Student: This site asks for several kinds of chemistry at once. The target is an outer-membrane lipoprotein carrier protein from Gammaproteobacteria, which ferries lipoproteins across the periplasm. The face in question is mostly strands, with greasy residues such as Val44, Val161, Ala162 and Ala176 lying among acids (Glu46, Asp51, Asp174) and bases (Arg57, Arg138, Lys156). A binder has to cover the greasy part without burying a charge that has no partner. Our binder is a nanobody, and both chains are numbered straight along the sequence shown, not by an antibody scheme.

Target sequence: MFKAIIRALAAGLLLNAAPGLARSESDDVWALLASQSQARGSFVQELSDEDGELLERTRGRYAVLRPGFFRWEIQEPDQQLIVVSGTDLWHYDRDLAAATRRDTSQTNEFTPLELLAGDSDELREKFTTQVLGPGQVRLVPTFPQAGFASVDITWKDEAVVAMAVVDRSGQTIDLALTPDAAPAALTAGDFEFTPPPGVDVYEPSDY
Starting nanobody sequence: DVQLVESGGGLVQPGGSLRLSCAASESIVSDHHMAWYRQGPGEQRELVAVITLVDTTVYADSVKGRFTISRDNAKNMVYLLMSNLRPEDTAVYYCNRLNRPPWGQGTQVTVSS

Backbone model:
């Protein structure tokens, strides 16, 4: 499940629409991301093949505290937790009673989830932006390590409500985010993870 | 094979109403964010409305309050209910998964007195 979620959000294909007519709207997505220092809510994610047929559906809860804190709690079909706290990435599979810890500074892949939690100034330098319409932009990565061709971001009422990712094989990921109406404030402590007793803990072989 | 067939367009007077329909291949409507786009003569195709996997809707300012996007996943259908139509709403209307090939033929809406 963790690998599928990472792969599903790292898909890529380059799509060109006519250049956006309003550069201020392309700057609007980066201003939006910078102004949203925290967010929490529920998500639905659906991975589809190139023919539009569903391959995988997951549901759960998310939390973001920019920059560098991210919580992705999968509740269906499996119970898994992904937590990023600075450079520590934990993936806890509750059903397998196993957790892995990785150092995000050593990964060579960029996932679309990093758009939700990354530093907006650094992210802006990694993408070109095409305005697709009101509250919608296409981000195209400028770096070769991206595993996806594009990410479309849709926002409403100053919150990201959808992402659509196209990978290089023609697979697509549709992600819907439903922000909580009156969310409690988040702190860095909400992103700490300690493996429960009895959980096997793994780290990459290079450790 | 993604297939999208738009229908329900026609000629109406200003202030009139139409309901556009989009018949999609099995599972396309339930498995994707869906949208309506329109393209006027000599213009770029522009987004009109979005409905997400969880039925959150987003509208262009020019149509907000007059148009309603909806879907019926069991029938693989997406709808656009248009009311209080104006001459500037004249266009070919298309449904799609957020600006992804392939596109349907579209359905023409013409608003004139």
């Amino acid at each position: 499940m963790f690998k599928a979620i990472i792969r599903a959000l790292a898909a890529g294909l380059l799509l060109n629409a006519a250049p956006g007519l309003a550069r201020s709207e392309s700057d609007d997505v980066w201003a939006l991301l910078a102004s949203q220092s925290q967010a929490r809510g529920s998500f639905v994610q659906e991975l589809s093949d190139e023919d539009g047929e569903l391959l995988e559906r997951t549901r759960g809860r998310y939390a973001v505290l920019r920059p560098g804190f991210f919580r992705w709690e999968i509740q269906e079909p499996d119970q898994q937790l992904i937590v990023v706290s600075g450079t520590d990435l934990w993936h806890y599979d509750r059903d397998l009673a196993a957790a892995t810890r990785r150092d995000t500074s050593q990964t060579n892949e960029f996932t679309p989830l990093e758009l939700l939690a990354g530093d907006s100034d650094e992210l802006r330098e990694k993408f070109t932006t095409q305005v697709l319409g009101p509250g919608q932009v296409r981000l195209v990565p400028t770096f070769p390590q991206a595993g996806f061709a594009s990410v479309d971001i849709t926002w409403k009422d100053e919150a990201v409500v959808a992402m659509a990712v196209v990978d290089r094989s023609g697979q697509t990921i549709d992600l819907a985010l439903t922000p909580d109406a009156a969310p409690a404030a988040l702190t860095a402590g909400d992103f700490e993870f300690t493996p429960p007793p009895g959980v096997d803990v793994y780290e990459p072989s290079d450790y | 094979d993604v297939q999208l067939v738009e229908s329900g367009g026609g000629l109406v007077q200003p202030g009139g109403s139409l309901r556009l329909s989009c018949a999609a291949s099995e599972s396309i409507v339930s498995d994707h964010h869906m949208a309506w786009y329109r393209q006027g003569p000599g213009e770029q195709r522009e987004l009109v409305a979005v409905i997400t996997l969880v039925d959150t809707t987003v509208y262009a300012d020019s149509v907000k309050g007059r148009f309603t996007i909806s879907r019926d996943n069991a029938k693989n259908m997406v709808y656009l209910l248009m009311s209080n139509l104006r001459p500037e709403d004249t266009a070919v209307y298309y449904c799609n998964r957020l600006n992804r090939p392939p596109w349907g033929q579209g359905t023409q809406v013409t608003v004139s007195s």

How far can we trust what we say about it?

Tutor: As far as a model can be trusted. Every structure here is computed, and each shift in binding is a structure predictor's judgment of that variant's interface, not a measurement.

Student: The first round pairs two substitutions, p.His33Ile/p.Asn99Val, one in CDR1 and one in CDR3. What happens when both polar side chains become greasy?

Tutor: The pair is computed to be strongly unfavorable, so the template stays as it was. In the template, the binder's His33 sits against the target's Ala162, Asp174 and Ala176. Its side chain hydrogen-bonds to the backbone of Met163 and Leu175, and its own backbone bonds to Asp174. Asn99 contributes a backbone hydrogen bond to the target's Arg138. The variant has no reliably placed interface, so its new contacts can't be read. One likely factor is that isoleucine can't make histidine's side-chain hydrogen bonds, though the pair doesn't show which substitution matters more.

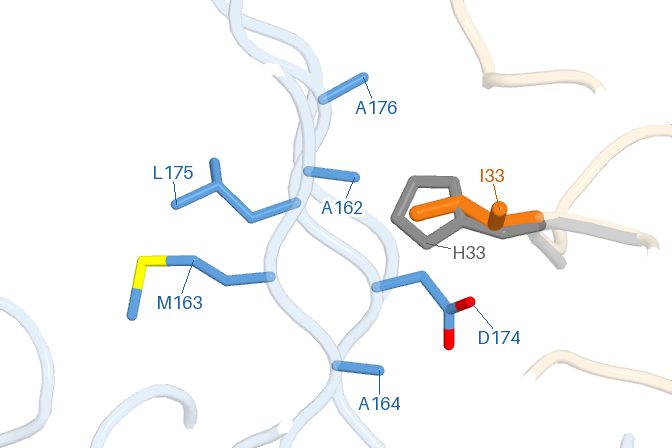
Close-up of p.His33Ile laid onto the earlier design's pose, with the old side chain gray, the new one orange, and target residues Ala162, Met163, Ala164, Asp174, Leu175 and Ala176 blue. Only one of the repeated predictions is pictured each time, with dashes for its possible hydrogen bonds; the description keeps to bonds found in a majority of the models.

Student: Next is p.Thr52Ser in CDR2, which trims one methyl group. Does the site notice?

Tutor: Hardly: predicted affinity is about level, and the template is kept. Thr52 only grazes the target's Val161, Ala162 and Ala176, and Ser52 still grazes the two alanines. Elsewhere, the binder's Asp31 picks up a salt bridge with the target's Arg57. The small effect probably reflects how little this side chain contributes in either form.

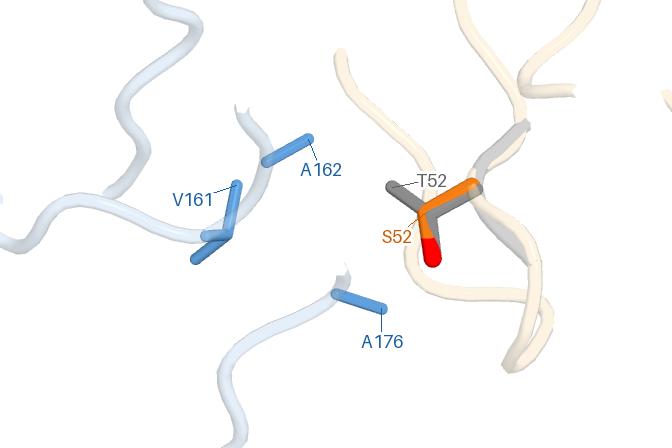
Close-up of p.Thr52Ser, with target residues Val161, Ala162 and Ala176.

Student: The following round returns to position 33 with p.His33Arg/p.Leu98Ile. Arginine is polar and can hydrogen-bond, and the CDR3 change only reshapes a greasy side chain.

Tutor: This pair falls far behind in the prediction, and the template stands. His33 has the same contacts as before, while Leu98 only brushes several target residues, among them Gln136, Asp152 and Ala164. Again the variant can't be placed with confidence, so we don't know where Arg33 would go. Arginine is longer than histidine and charged, which may suit a closely packed spot poorly, but the CDR3 change could share the blame.

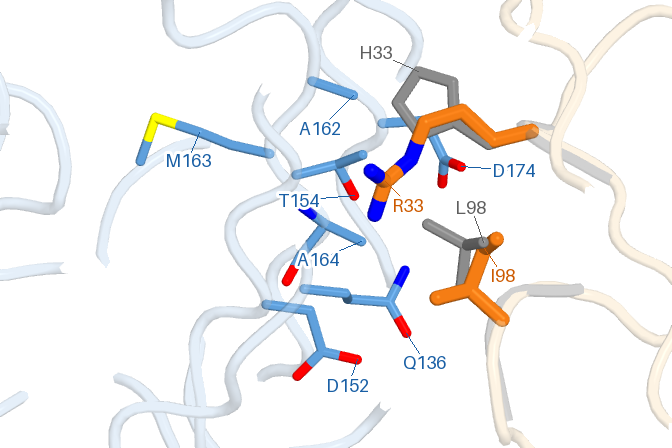
Close-up of p.His33Arg/p.Leu98Ile laid onto the earlier design's pose, with target residues Gln136, Asp152, Thr154, Ala162, Met163, Ala164 and Asp174.

Student: Now p.Val29Leu/p.Val50Ile, which adds a little greasy bulk in CDR1 and in CDR2.

Tutor: Predicted affinity rises, and both substitutions carry forward into a new template. Ile50 now packs against the target's Gln136, which Val50 only skimmed. Position 29 has no steady target contact before or after. Around them, Asp31 forms a salt bridge with the target's Arg57, the His32 side chain bonds to the backbone of Gly52, and Arg97 bonds to Thr172. In exchange, His32 no longer packs on Asp174, nor Leu47 on Gln136. The extra reach of isoleucine is a plausible source of the gain, but the two changes were never separated.

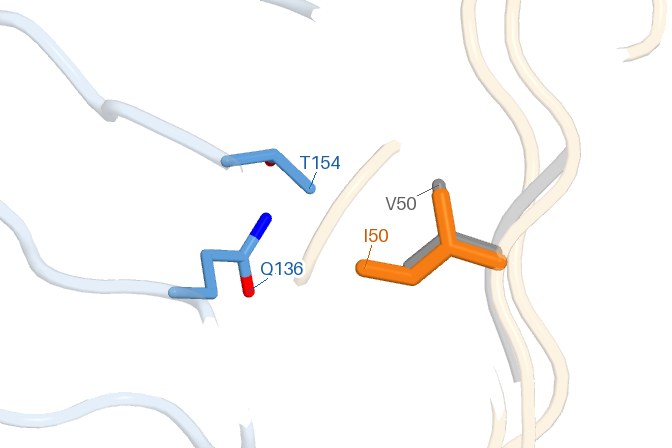
Close-up of p.Val50Ile, with target residues Gln136 and Thr154.

Student: On that new template comes p.Leu53Tyr/p.Val54Leu, two neighbors in CDR2 that both get larger.

Tutor: The double substitution is computed to be highly unfavorable and is dropped. In the template, Leu53 lies against the target's Glu46, Asp174 and Ala176, and Val54 against Val44 and Ala176. The model gives no trustworthy placement for the variant, so there are no new contacts to compare. Since both residues already touch the target, added bulk may crowd the fit. Which of the two does the harm is open.

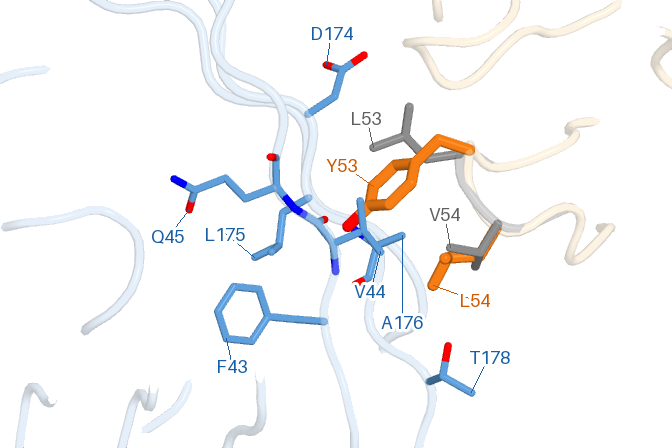
Close-up of p.Leu53Tyr/p.Val54Leu laid onto the earlier design's pose, with target residues Phe43, Val44, Gln45, Asp174, Leu175, Ala176 and Thr178.

Student: Then p.His33Asn by itself. Asparagine is smaller than histidine but still polar.

Tutor: It comes out behind in the prediction, so His33 stays. Asn33 keeps a side-chain hydrogen bond to the backbone of the target's Leu175. It loses the one to Met163, the binder's backbone bond to Asp174, and the packing on Ala162, Asp174 and Ala176. New packing by His32 on Asp174 and by Ile50 on Thr154 doesn't make up for that. The likely reason is size: asparagine can hydrogen-bond but covers less surface.

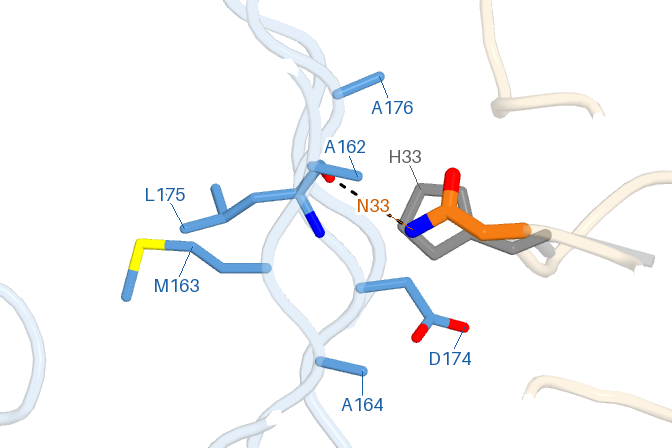
Close-up of p.His33Asn on the template of this round, with target residues Ala162, Met163, Ala164, Asp174, Leu175 and Ala176.

Student: In CDR3 we have p.Arg100Tyr, which trades a positive charge for an aromatic ring.

Tutor: Predicted affinity barely moves, and the template is unchanged. Arg100 bonds through its side chain to the backbone of the target's Ala164 and packs on Val166, but it also sits near Arg138, which has the same charge. Tyr100 gives all that up and merely skims the target's Glu50, while the binder's Leu47 regains packing on Gln136. Perhaps losing good contacts and losing a like-charge neighbor roughly cancel.

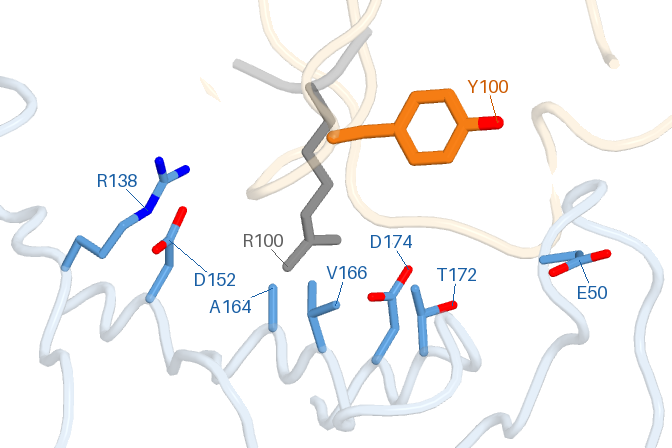
Close-up of p.Arg100Tyr, with target residues Glu50, Arg138, Asp152, Ala164, Val166, Thr172 and Asp174.

Student: The next round is p.Asp31Leu/p.Arg100Ser, removing one charge from CDR1 and one from CDR3.

Tutor: Predicted affinity decreases, and neither substitution is kept. Asp31 is near the target's Glu46, a like charge, but it also has its salt bridge with Arg57 and packs on Leu54. Leu31 packs on Glu46 and Leu54 with no salt bridge, and Ser100 has no steady contact. Several greasy contacts appear nearby, from Leu47, Leu53 and Ala60, while Arg97 loses its bond to Thr172. Lost polar partners may outweigh the added packing, though the pair can't say at which position.

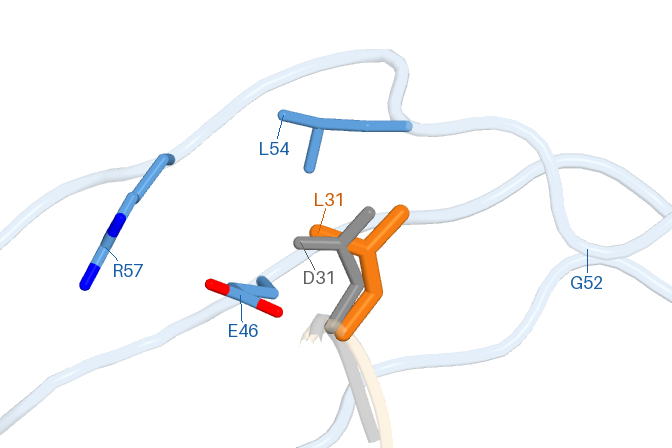
Close-up of p.Asp31Leu, with target residues Glu46, Gly52, Leu54 and Arg57.

Student: Position 31 comes up again with p.Asp31His alone.

Tutor: This one is computed to be favorable, and His31 joins the template. It hydrogen-bonds to the target's Glu46, where Asp31 faced a like charge, and it still packs on Glu46 and Leu54. The price is the salt bridge with Arg57, along with Leu53's packing on Ala176, Arg97's bond to Thr172 and Arg100's bond to the Ala164 backbone. His32 regains packing on Asp174. The simplest reading is that an acid beside Glu46 costs more than its salt bridge returns, and histidine turns that neighbor into a partner.

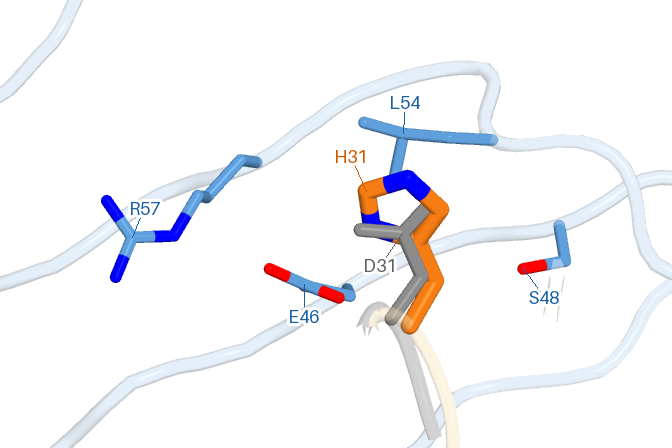
Close-up of p.Asp31His, with target residues Glu46, Ser48, Leu54 and Arg57.

Student: With His31 in place, p.His33Asn is tried once more. Does the new background change the answer?

Tutor: Predicted affinity falls again, this time by a large margin, so His33 remains. Asn33 does keep the backbone bond to the target's Asp174 and a side-chain bond to the Leu175 backbone. Missing are the bond to Met163 and all the packing on Ala162, Asp174, Leu175 and Ala176. Leu98 also loses its backbone bond to Arg138, and Leu47 its packing on Gly133, despite fresh packing by Leu53 on Val44 and Ala176. As before, asparagine probably fills too little of the space.

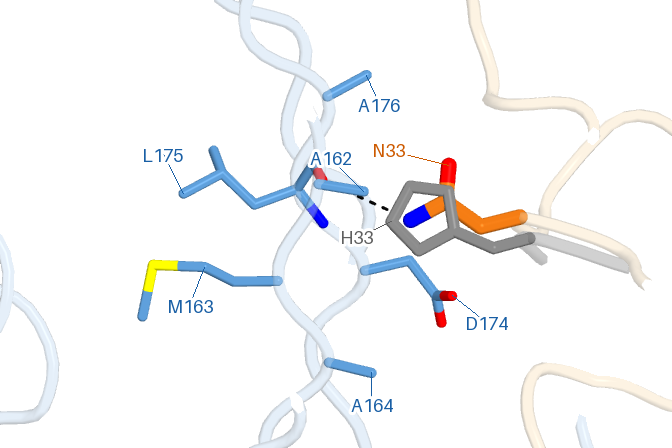
Close-up of p.His33Asn on the template carrying His31, with target residues Ala162, Met163, Ala164, Asp174, Leu175 and Ala176.

Student: Moving along CDR3, p.Arg97Val swaps a long charged side chain for a short greasy one.

Tutor: It is computed to be unfavorable, and Arg97 is retained. The contacts explain little: Arg97 only brushes the target's Gly52, and Val97 has no steady contact. Arg100 also moves out of Arg138's neighborhood, which ought to help if anything. Perhaps a short greasy residue simply gives up the reach and polarity of arginine.

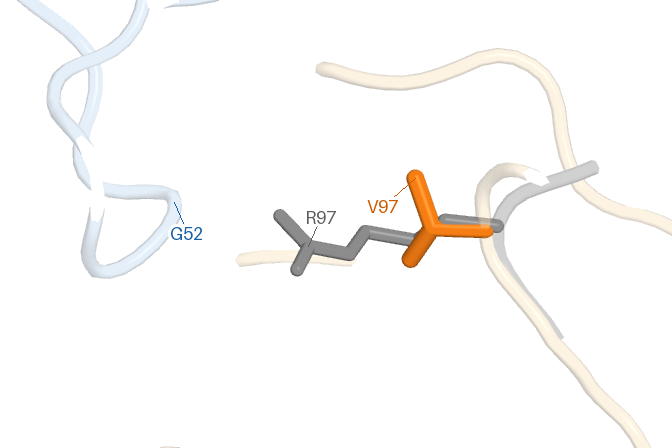
Close-up of p.Arg97Val, with target residue Gly52.

Student: Next door is p.Leu98Lys, greasy to positively charged.

Tutor: The lysine variant comes out behind, and Leu98 is kept. The backbone hydrogen bond from position 98 to the target's Arg138 survives, so its loss can't be the cause. What changes is the side chain, and a positive charge near Arg138 is a reasonable suspect.

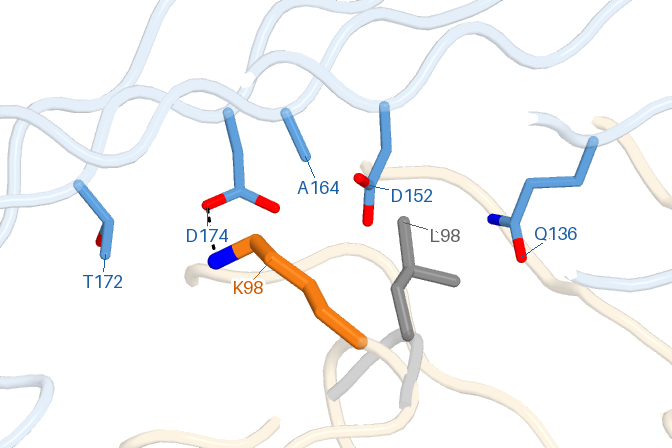
Close-up of p.Leu98Lys, with target residues Gln136, Asp152, Ala164, Thr172 and Asp174.

Student: Back one place to p.Arg97Ser, which is short like valine but polar.

Tutor: Predicted affinity decreases here too, and the template holds. Ser97 has no steady target contact, in place of Arg97's light touch on Gly52. So polarity alone doesn't rescue a short side chain, which hints that length matters, though so faint a contact is thin evidence.

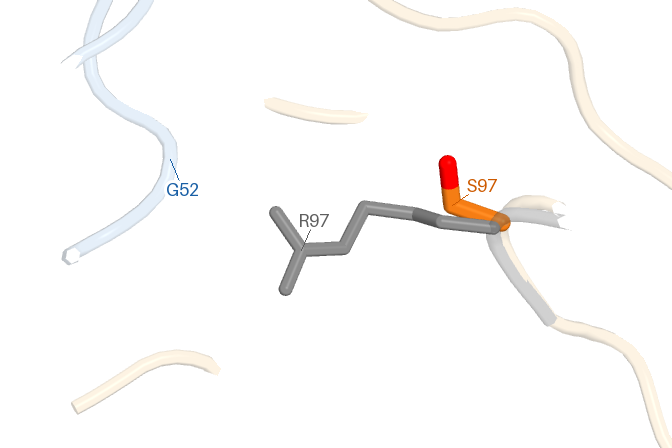
Close-up of p.Arg97Ser, with target residue Gly52.

Student: Then p.His32Tyr/p.Val58Tyr places a tyrosine in CDR1 and another in CDR2.

Tutor: The pair drops far behind in the prediction and is not adopted. His32 bonds through its side chain to the backbone of the target's Gly52 and to Asp174, and also packs on Asp174. Val58 packs on Lys156. The variant's pose is too uncertain to interpret. Two bulkier side chains at contacting positions may not fit, but we can't tell which one is at fault.

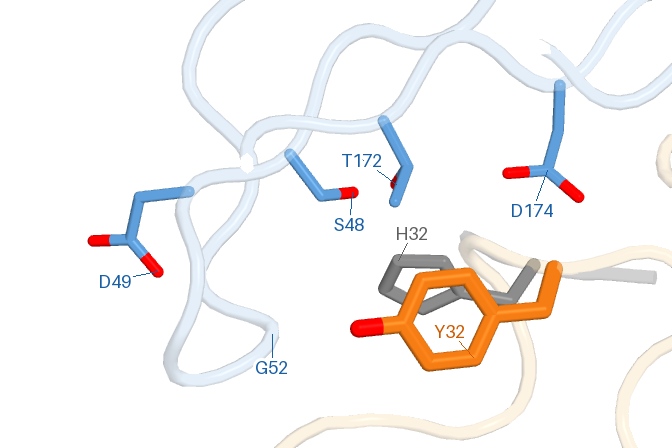
Close-up of p.His32Tyr, with target residues Ser48, Asp49, Gly52, Thr172 and Asp174.

Student: And p.Ser30Leu in CDR1, small and polar to larger and greasy?

Tutor: It is computed to be unfavorable, so Ser30 stays. Both residues only graze the target's Glu46, so the contacts don't account for the drop. A greasy side chain near an acid is a poor match in general, which may be part of it.

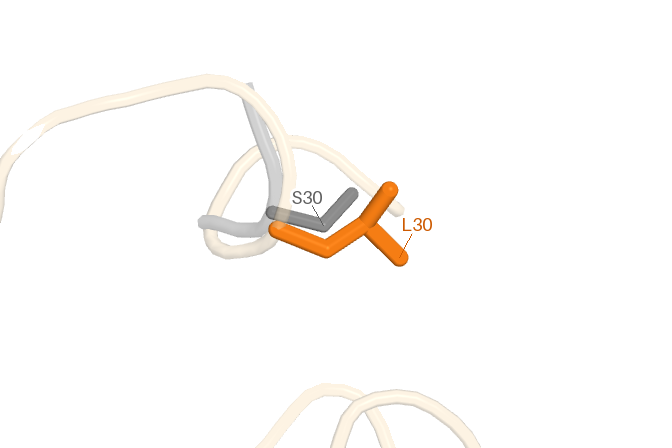
Close-up of p.Ser30Leu, with no target residue close enough to be drawn.

Student: Now p.Arg97Gln, which keeps much of the length and the polarity but drops the charge.

Tutor: Predicted affinity is essentially unchanged, and the template is not replaced. Gln97 skims the target's Thr172 and Asp174 instead of Gly52. Beside valine and serine, this suggests the position tolerates a long polar side chain and doesn't strictly need the charge.

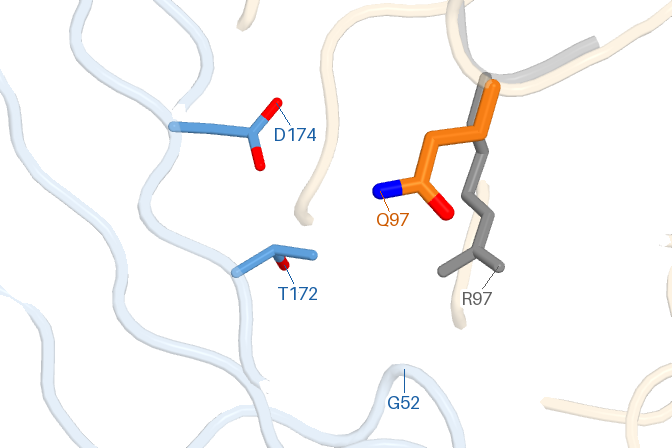
Close-up of p.Arg97Gln, with target residues Gly52, Thr172 and Asp174.

Student: Where does that leave the design?

Tutor: The best design is the starting nanobody with p.Val29Leu/p.Val50Ile/p.Asp31His. It is predicted to bind far better than the start, with a confidently modelled interface.

Final nanobody sequence: DVQLVESGGGLVQPGGSLRLSCAASESILSHHHMAWYRQGPGEQRELVAIITLVDTTVYADSVKGRFTISRDNAKNMVYLLMSNLRPEDTAVYYCNRLNRPPWGQGTQVTVSS

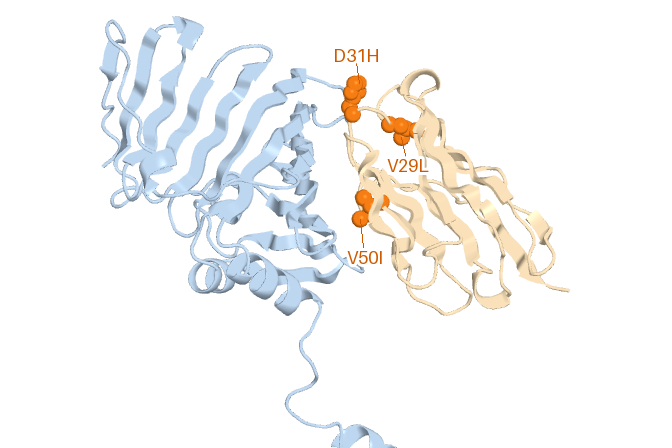
The whole final complex, target pale blue and binder pale orange, with the side chains that differ from the start shown as orange spheres.

Student: So what does this target want from a binder?

Tutor: The predictions favor histidine at position 33 above all: it combines packing around Ala162 and Ala176 with hydrogen bonds to the strand backbone, and asparagine falls short on both templates. At position 31 they favor a side chain that can hydrogen-bond to Glu46 without repelling it, as histidine does and aspartate does not.

In CDR2, they favor medium-sized greasy residues: isoleucine at 50, leucine at 53, and valine at 54 and 58. The support is softer there, because each was tested only alongside another change. The same doubt covers His32, which pairs with Gly52 and Asp174. Thr57 and Asn99 help through backbone bonds to Lys156 and Arg138.

In CDR3, keep position 97 long and polar and position 98 greasy. Position 100 looks more forgiving, since tyrosine matched arginine on an earlier template. What to avoid is an acid facing Glu46, a lysine at 98 near Arg138, a greasy residue at 30, and, more tentatively, extra bulk where CDR1 and CDR2 already touch the target.